# Fitting a nanobody to a basic patch on a bacterial RNA-binding protein

How do you get a grip on a surface where positive charges sit right beside greasy side chains? That is the problem at this site on an RNA-binding protein from Pseudodesulfovibrio sp. Arginines want polar partners, while the neighboring aromatic and aliphatic groups are better shielded from water.

Here is the target: MPIPRIAISIRQPWAALVVLGLKDIENRTWKIPQRRIGWRVLIHAGKEIDANALSHARQPLNQAAADLATAKGIAPETYWRLARRWPQAFELGAIVGSVVLLGCTEGSISPWANQTPGIRHWRLVSALPLDKVRPCAGALGFFDPNKPPRFAERQGALV

And here is our starting nanobody: QVQLVESGGGSVQPGESLRLSCQASGRISDFDSMAWYRQAPGKQRELVARITTDGEAVYGDSAWGRFTISRDNTRNTVYLQMTSLNVEDTAVYYCNGQREDDDDPLEVDDYWGRGTQVTVSS

In silico complex, binder last:
């Protein structure tokens, strides 16, 4: 399998849910470039945790993730293992896995899709978590994690 | 300058199969990925399938379970085997090749064929 050469940054806990295949939508205000549709990209977990997710991160907020895991055939024990280590289970400032960018729409009915007008729903498939995460700095947009940036800002995911 | 030429399009009835071919004038191993896209009248061009040099394939929703992308590096050809065709598959199908710059993978060169028409009608 070829090693992807570009990454995007996502704040935790969403990066973990993405690389585990539980969250199949990334919410952005901009479209996937056409030339990147169907490409595998690395998922970089940013250094910041999304405070809104933590304030709602009890069992009721995880129900949507559990329903999605059941729909995808993911064992409930995998979900419980993640939930029990919340928030200490999350890697920060590192490549944590990869996904394929399948397409971009505004009309997703996924429970992960932000329904605010103008939000683009990036469809993510074929998620692969890394066994050993790779520390690196993030950047805005797509970036090459093999070439250190000179102190780029990171962007979190829309929820 | 590499050229991509599609063939194998045509008119078929629902439920039938077609195999599209994309012949490159150079080595397809020089591309980082090869893909098939399609564009139906009045719609935006959409990804049908993409295959990497290592053979990892990804399928768009419209193709999943029915189409298979493959590559033959010795013939410099990429194929799209289409089965169980329906009227919604009517479109111009385009071959695409992409090469990331050796030094900066954010720079990508795209190469497109002229397309081949597939028409599914009863």
């Amino acid at each position: 399998m070829p090693i992807p050469r570009i990454a995007i940054s996502i704040r935790q806990p969403w990066a973990a849910l993405v690389v585990l295949g539980l969250k199949d939508i990334e919410n952005r205000t901009w479209k996937i470039p056409q030339r990147r549709i169907g490409w595998r990209v690395l998922i970089h977990a940013g250094k910041e945790i999304d405070a809104n997710a933590l304030s709602h991160a009890r069992q009721p907020l995880n129900q949507a993730a559990a329903d999605l895991a059941t729909a995808k055939g993911i064992a409930p024990e995998t979900y419980w293992r993640l939930a029990r280590r919340w928030p200490q289970a999350f890697e920060l400032g590192a490549i944590v896995g990869s996904v394929v960018l399948l397409g971009c729409t505004e009309g997703s009915i996924s429970p992960w899709a932000n329904q605010t007008p103008g939000i683009r729903h990036w469809r993510l498939v074929s998620a692969l978590p890394l066994d050993k995460v790779r520390p690196c700095a993030g950047a805005l947009g797509f970036f090459d994690p093999n070439k250190p940036p000179r102190f780029a800002e990171r962007q979190g995911a829309l929820v | 300058q590499v050229q991509l030429v599609e063939s194998g399009g045509g008119s078929v009835q629902p439920g039938e199969s077609l195999r599209l071919s994309c012949q490159a004038s150079g080595r397809i191993s020089d591309f980082d990925s090869m893909a098939w896209y399609r564009q139906a009248p009045g719609k935006q061009r959409e990804l049908v399938a993409r295959i990497t040099t290592d053979g990892e394939a990804v399928y768009g929703d419209s193709a999943w379970g029915r189409f298979t992308i493959s590559r033959d590096n010795t013939r410099n050809t990429v194929y799209l085997q289409m089965t169980s065709l329906n009227v919604e598959d009517t479109a111009v199908y385009y071959c695409n090749g992409q090469r990331e710059d050796d030094d900066d993978p954010l720079e990508v060169d795209d190469y497109w064929g002229r397309g081949t028409q597939v028409t599914v009608s009863s």

We number straight along each chain, without an antibody numbering scheme. Every structure and every effect on binding here is a computed prediction, not a measurement.

At the outset, the binder's acidic CDR3 lies against target R5, R35, R36 and W39. Its CDR2 reaches from the target's N-terminus to R40, and framework residues touch target I37 and R123. We compare each candidate with the parent sequence, meaning the best design so far.

## E56->Y and E100->D

We begin with binder E56, which forms a salt bridge with target R40, and binder E100, which pairs with target R5 and R36 and rests on W39. Following these changes, the binder is predicted to bind much less tightly, and it has no reliable pose. Tyrosine gives up the charge and aspartate gives up reach, so either could cost a salt bridge.

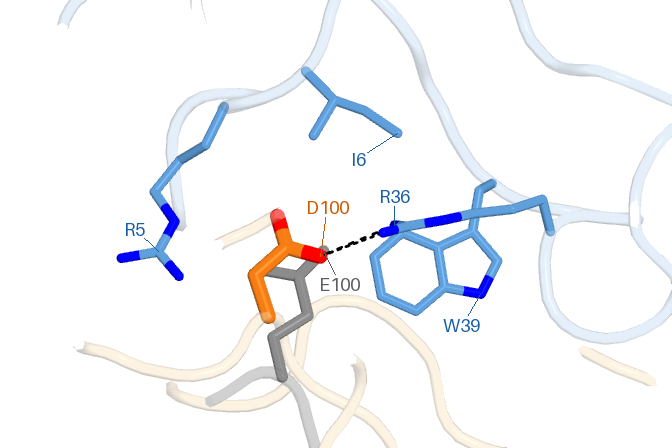
E100->D near target R5, R36 and W39, with the old side chain gray, the new one orange and target residues blue. These views use one predicted model apiece and draw its polar contacts as dashes; a bond that most other predictions lack is treated as absent in the text.

## S33->D and D54->E

Binder S33 grazes target W39. Binder D54 lies against target M1 and P2, hydrogen bonding to the M1 backbone. When it comes to this pair, predicted binding gets far worse, with no dependable placement. A new charge beside the tryptophan may be unwelcome, or the longer acid may fit the N-terminus poorly.

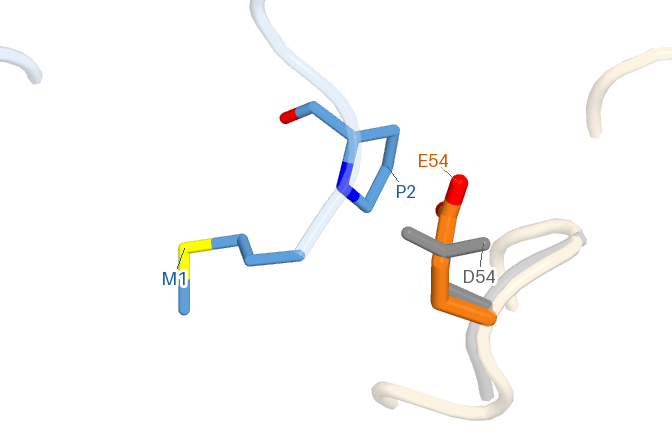
D54->E near target M1 and P2, with the candidate overlaid on the parent's pose.

## D102->N and L106->Q

In CDR3, D102 makes a backbone hydrogen bond to target R5, and L106 nestles against target I6 and F142. With the parent sequence as the baseline, these changes sharply lower predicted affinity and leave the pose uncertain. Glutamine puts a polar amide on a greasy patch, a plausible cost, though the loop also loses a negative charge.

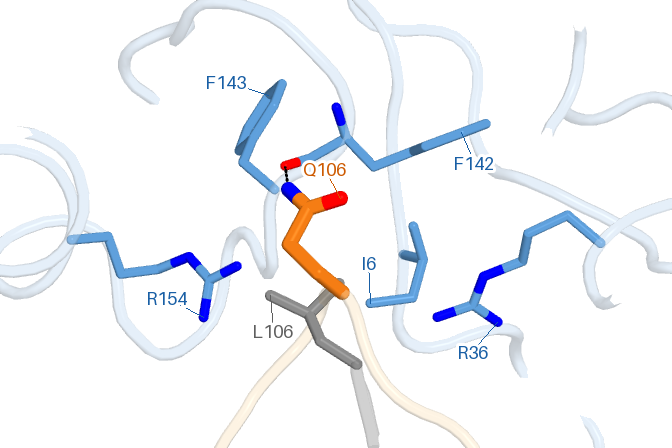
L106->Q near target I6, F142 and F143.

## V58->L and V108->Q

Now consider the binder's V58, touching target V100, and its V108, leaning on target R35. For predicted binding, replacing them is strongly detrimental, and no convincing complex emerges. Both replacements are longer than valine, so crowding is one possibility.

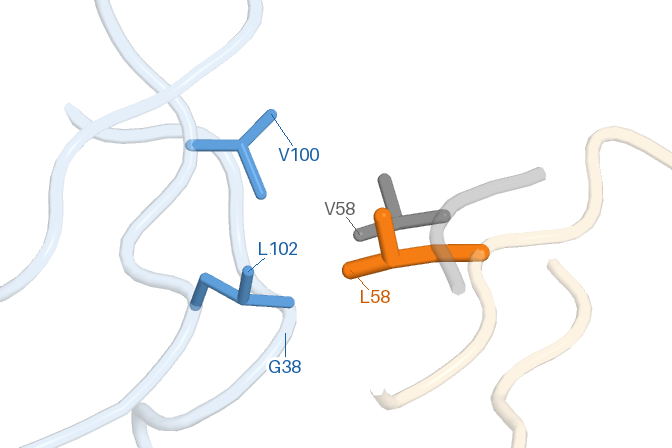
V58->L near target G38, V100 and L102.

## D32->G, Y59->Q and D104->A

Binder D32 rests on target W39, while binder Y59 only brushes target L102 and binder D104 brushes target R5 and K147. Here is the call: predicted binding is far down, without a trustworthy pose. Glycine leaves no side chain to cover W39, but we cannot separate that from the other changes.

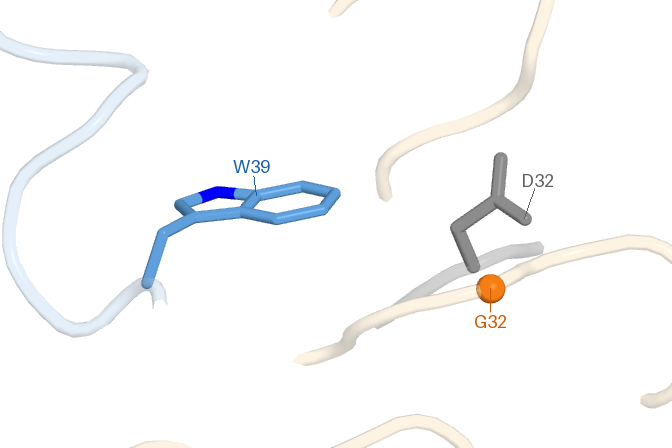
D32->G near target W39, with the candidate overlaid on the parent's pose.

## R50->N

Binder R50 hydrogen bonds to the backbone of target I37 and lies along G38 and W39. Following this change, the binder is expected to hold the target far less tightly, and its position becomes uncertain. This time we can assign the effect to one residue. Asparagine is probably too short to reach that backbone while covering the tryptophan.

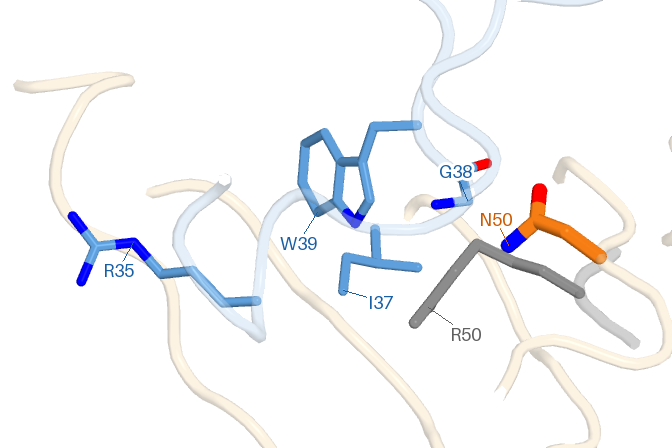
R50->N near target I37, G38 and W39.

## D110->E

Late in CDR3, D110 makes only glancing contact with target R35. Now, when it comes to lengthening this acid, predicted binding gets better. E110 lies against R35 and forms a salt bridge with it. The charge is the same, so the extra methylene probably supplies the reach that aspartate lacks. We carry E110 into the parent sequence.

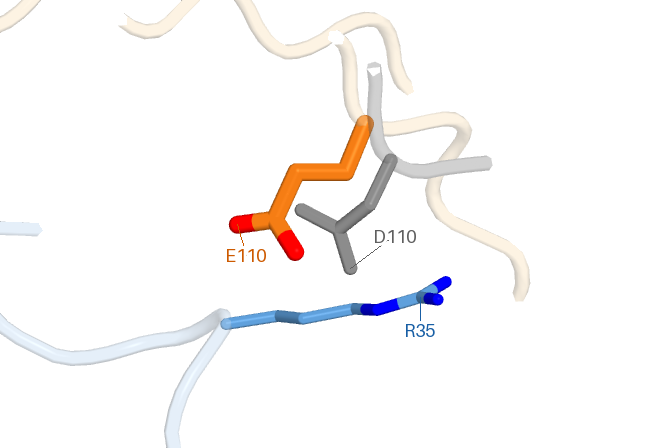
D110->E beside target R35.

## D32->R and D54->M

We return to binder D32, on target W39, and binder D54, which touches target M1 and bonds to its backbone. Against the parent sequence, this candidate greatly lowers predicted affinity and finds no settled pose. Arginine brings positive charge toward an already basic surface, and methionine cannot keep the side chain's hydrogen bonding. Either might matter.

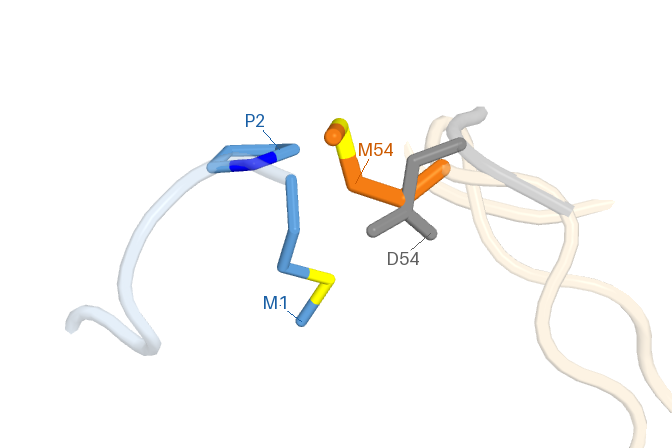
D54->M near target M1 and P2, with the candidate overlaid on the parent's pose.

## T53->R and E56->D

In CDR2, T53 just grazes target P2, and E56 pairs with target R40. For binding, these changes are predicted to be highly detrimental, with no credible docking. The shorter acid may fall short of R40, or the bulky new arginine may disturb the loop.

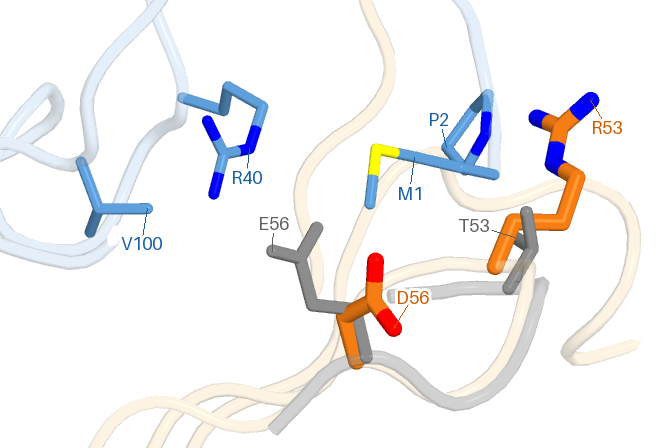
E56->D and T53->R near target M1, P2 and R40.

## T52->A and D104->N

In the current parent sequence, T52 has no lasting contact with the target, and D104 forms a salt bridge with target R150. The call here is that predicted binding is up. Binder A52 has no stable contact either, and N104 merely brushes target K147. A salt bridge disappears, so the contacts do not explain the gain. Both changes go forward.

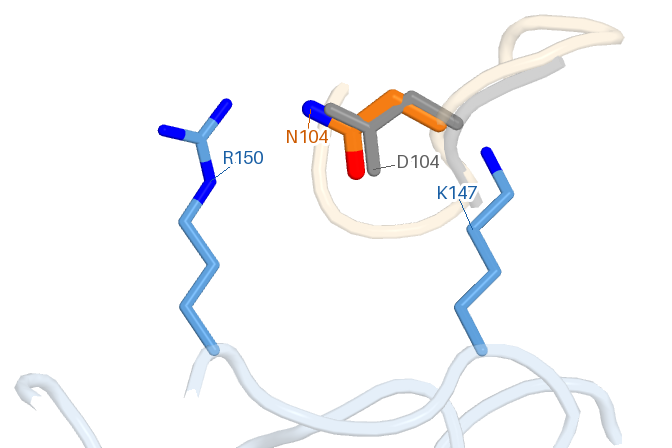
D104->N near target K147 and R150.

## D102->G and E110->D

Binder D102 bonds through its backbone to target R5, and binder E110 pairs with target R35. Following these changes, the binder is modelled as binding much less tightly. G102 keeps the backbone bond, but D110 loses the salt bridge, and binder E100 no longer packs against target R5 and R36. This fits our earlier lesson about reach, although glycine may also loosen the loop.

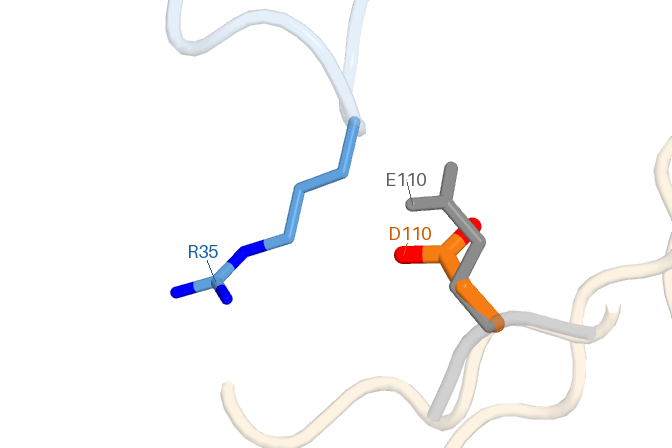
E110->D beside target R35.

## P105->Q and V108->S

Binder P105 sits against target R5, I6 and D144, with a backbone hydrogen bond to R36. Binder V108 now makes a backbone bond to target R35. When it comes to these changes, computed binding gets much worse, and the pose is unresolved. Backbone bonds depend on loop shape, which proline's ring and valine's branching may help to hold.

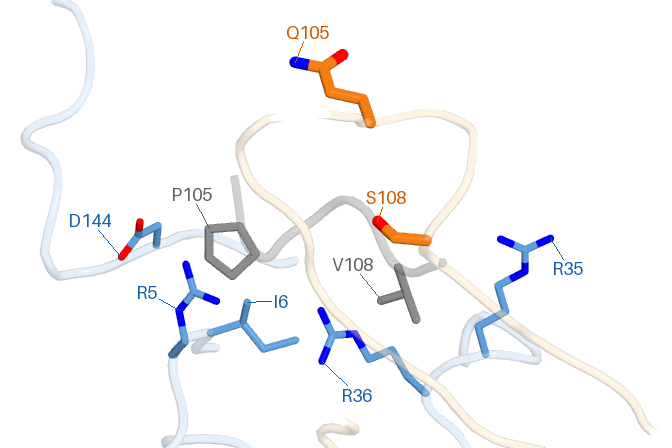
P105->Q and V108->S near target R5, I6, R35 and R36, with the candidate overlaid on the parent's pose.

## T53->S, D54->Y and R99->K

Binder T53 skims target P2, binder D54 touches target M1 and P2 and bonds to the M1 backbone, and binder R99 has no consistent contact. With the parent sequence as the baseline, this trio raises predicted affinity. Binder Y54 lies against M1 and P2 without the hydrogen bond, while S53 and K99 make no lasting contact.

A flat ring may suit that nonpolar surface better than the flexible glutamate or methionine we saw earlier. But position 54 never changes alone, so the credit stays shared. All three changes join the parent sequence.

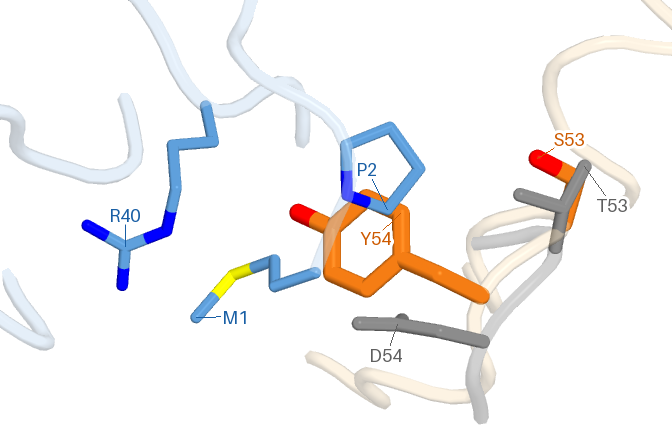
D54->Y and T53->S near target M1 and P2.

## V58->T and N104->G

Binder V58 touches target V100, and binder N104 lightly meets target K147. For predicted binding, this pair is severely detrimental. T58 keeps its contact and adds packing and a hydrogen bond at the backbone of target G38, while G104 still grazes K147.

Elsewhere, binder S33 gains packing on target W39, and E56 on R40. But binder D32, Y54 and E100 lose packing on target W39, M1 and R36, respectively. The interface may have shifted, and a new hydrogen bond is no guarantee of improvement.

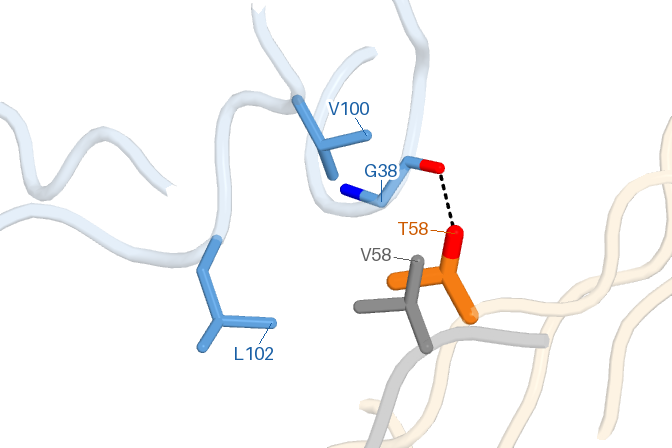
V58->T near target G38, V100 and L102.

## D32->E, D103->G and P105->T

Binder D32 covers target W39, D103 bonds through its backbone to target K147, and P105 sits among target R5, I6, R36 and D144. Here is the call: expected binding is down steeply.

Binder E32 only skims target R5 and W39, and G103 loses steady contact. T105 touches target R5 and K147 and hydrogen bonds to D144. Binder L106 picks up a backbone bond to target R36, but D101 and D102 lose theirs to R5, and E100 loses packing on R36. That pattern suggests a rearranged CDR3.

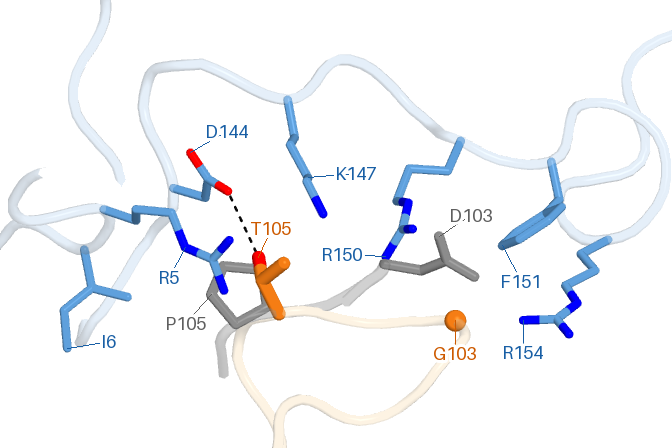
P105->T and D103->G near target R5, I6, D144 and K147.

## E100->R

Binder E100 forms salt bridges with target R5 and R36 and packs against R36 and W39. Following this charge reversal, the binder is predicted to bind far less tightly. R100 still touches W39, but the salt bridges are gone.

Binder L106 and V108 gain contacts, while D32 and R50 lose packing on target W39 and P105 loses its bond to R36. The likely cause is a positive charge facing arginines that previously had an acid partner.

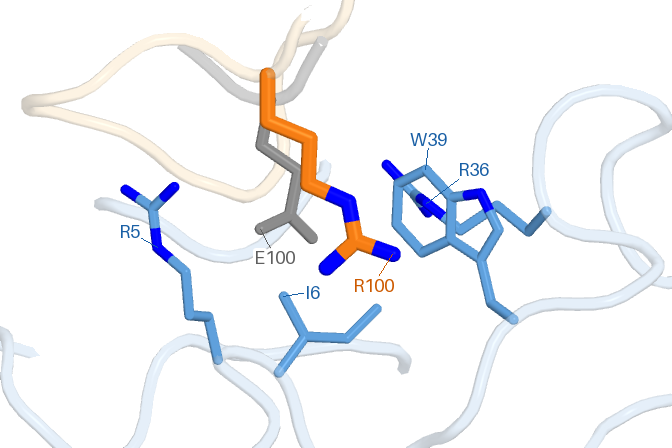
E100->R near target R5, R36 and W39.

## E100->W and L106->H

Binder E100 again starts out paired with target R5 and R36, and binder L106 now rests on target F142 and F143. When it comes to these aromatic replacements, predicted binding gets far worse, and no reliable pose remains. Tryptophan cannot form salt bridges, and histidine is more polar than leucine, so both are plausible culprits.

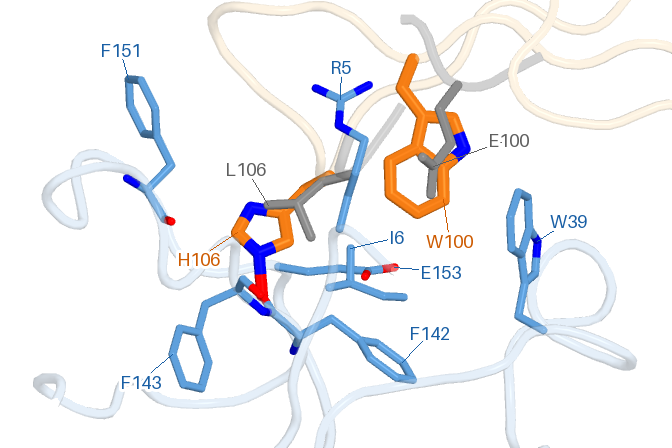
L106->H and E100->W near target R5, W39, F142 and F143.

## The design we arrive at

Our best design carries T52->A, T53->S, D54->Y, R99->K, D104->N and D110->E. It is predicted to bind far better than the starting nanobody, and its modelled interface is confident.

Its sequence is: QVQLVESGGGSVQPGESLRLSCQASGRISDFDSMAWYRQAPGKQRELVARIASYGEAVYGDSAWGRFTISRDNTRNTVYLQMTSLNVEDTAVYYCNGQKEDDDNPLEVDEYWGRGTQVTVSS

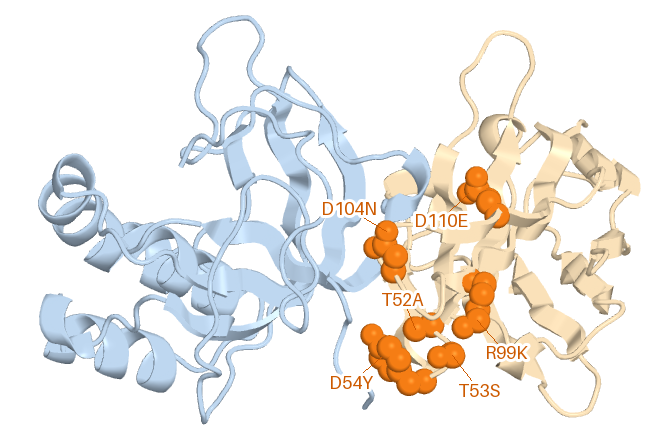
The whole final complex, with the target pale blue, the binder pale orange and side chains that differ from the start as orange spheres.

So what does this target want? The predictions favor acids long enough to reach its arginines: binder E100 for R5 and R36, and E110 for R35. They also favor the long binder R50 along target I37, G38 and W39. Each has support from a single change.

With less certainty, they favor binder E56 opposite target R40, D32 against W39, and Y54 over M1 and P2. Nonpolar side chains appear to suit binder V58, facing target V100, and L106, facing F142 and F143. P105 and V108 may preserve the CDR3 shape behind its backbone bonds. Binder L47, D61 and Q98 also contact the target, but remain untested.

The predictions argue against shortening those glutamates, reversing the charge at binder position 100, or putting polar groups on the greasy patches. Every candidate that introduces a glycine also fares poorly, though always alongside other changes. Above all, they favor placing charge precisely, since even this basic surface accepts a binder that gives up D54 and D104.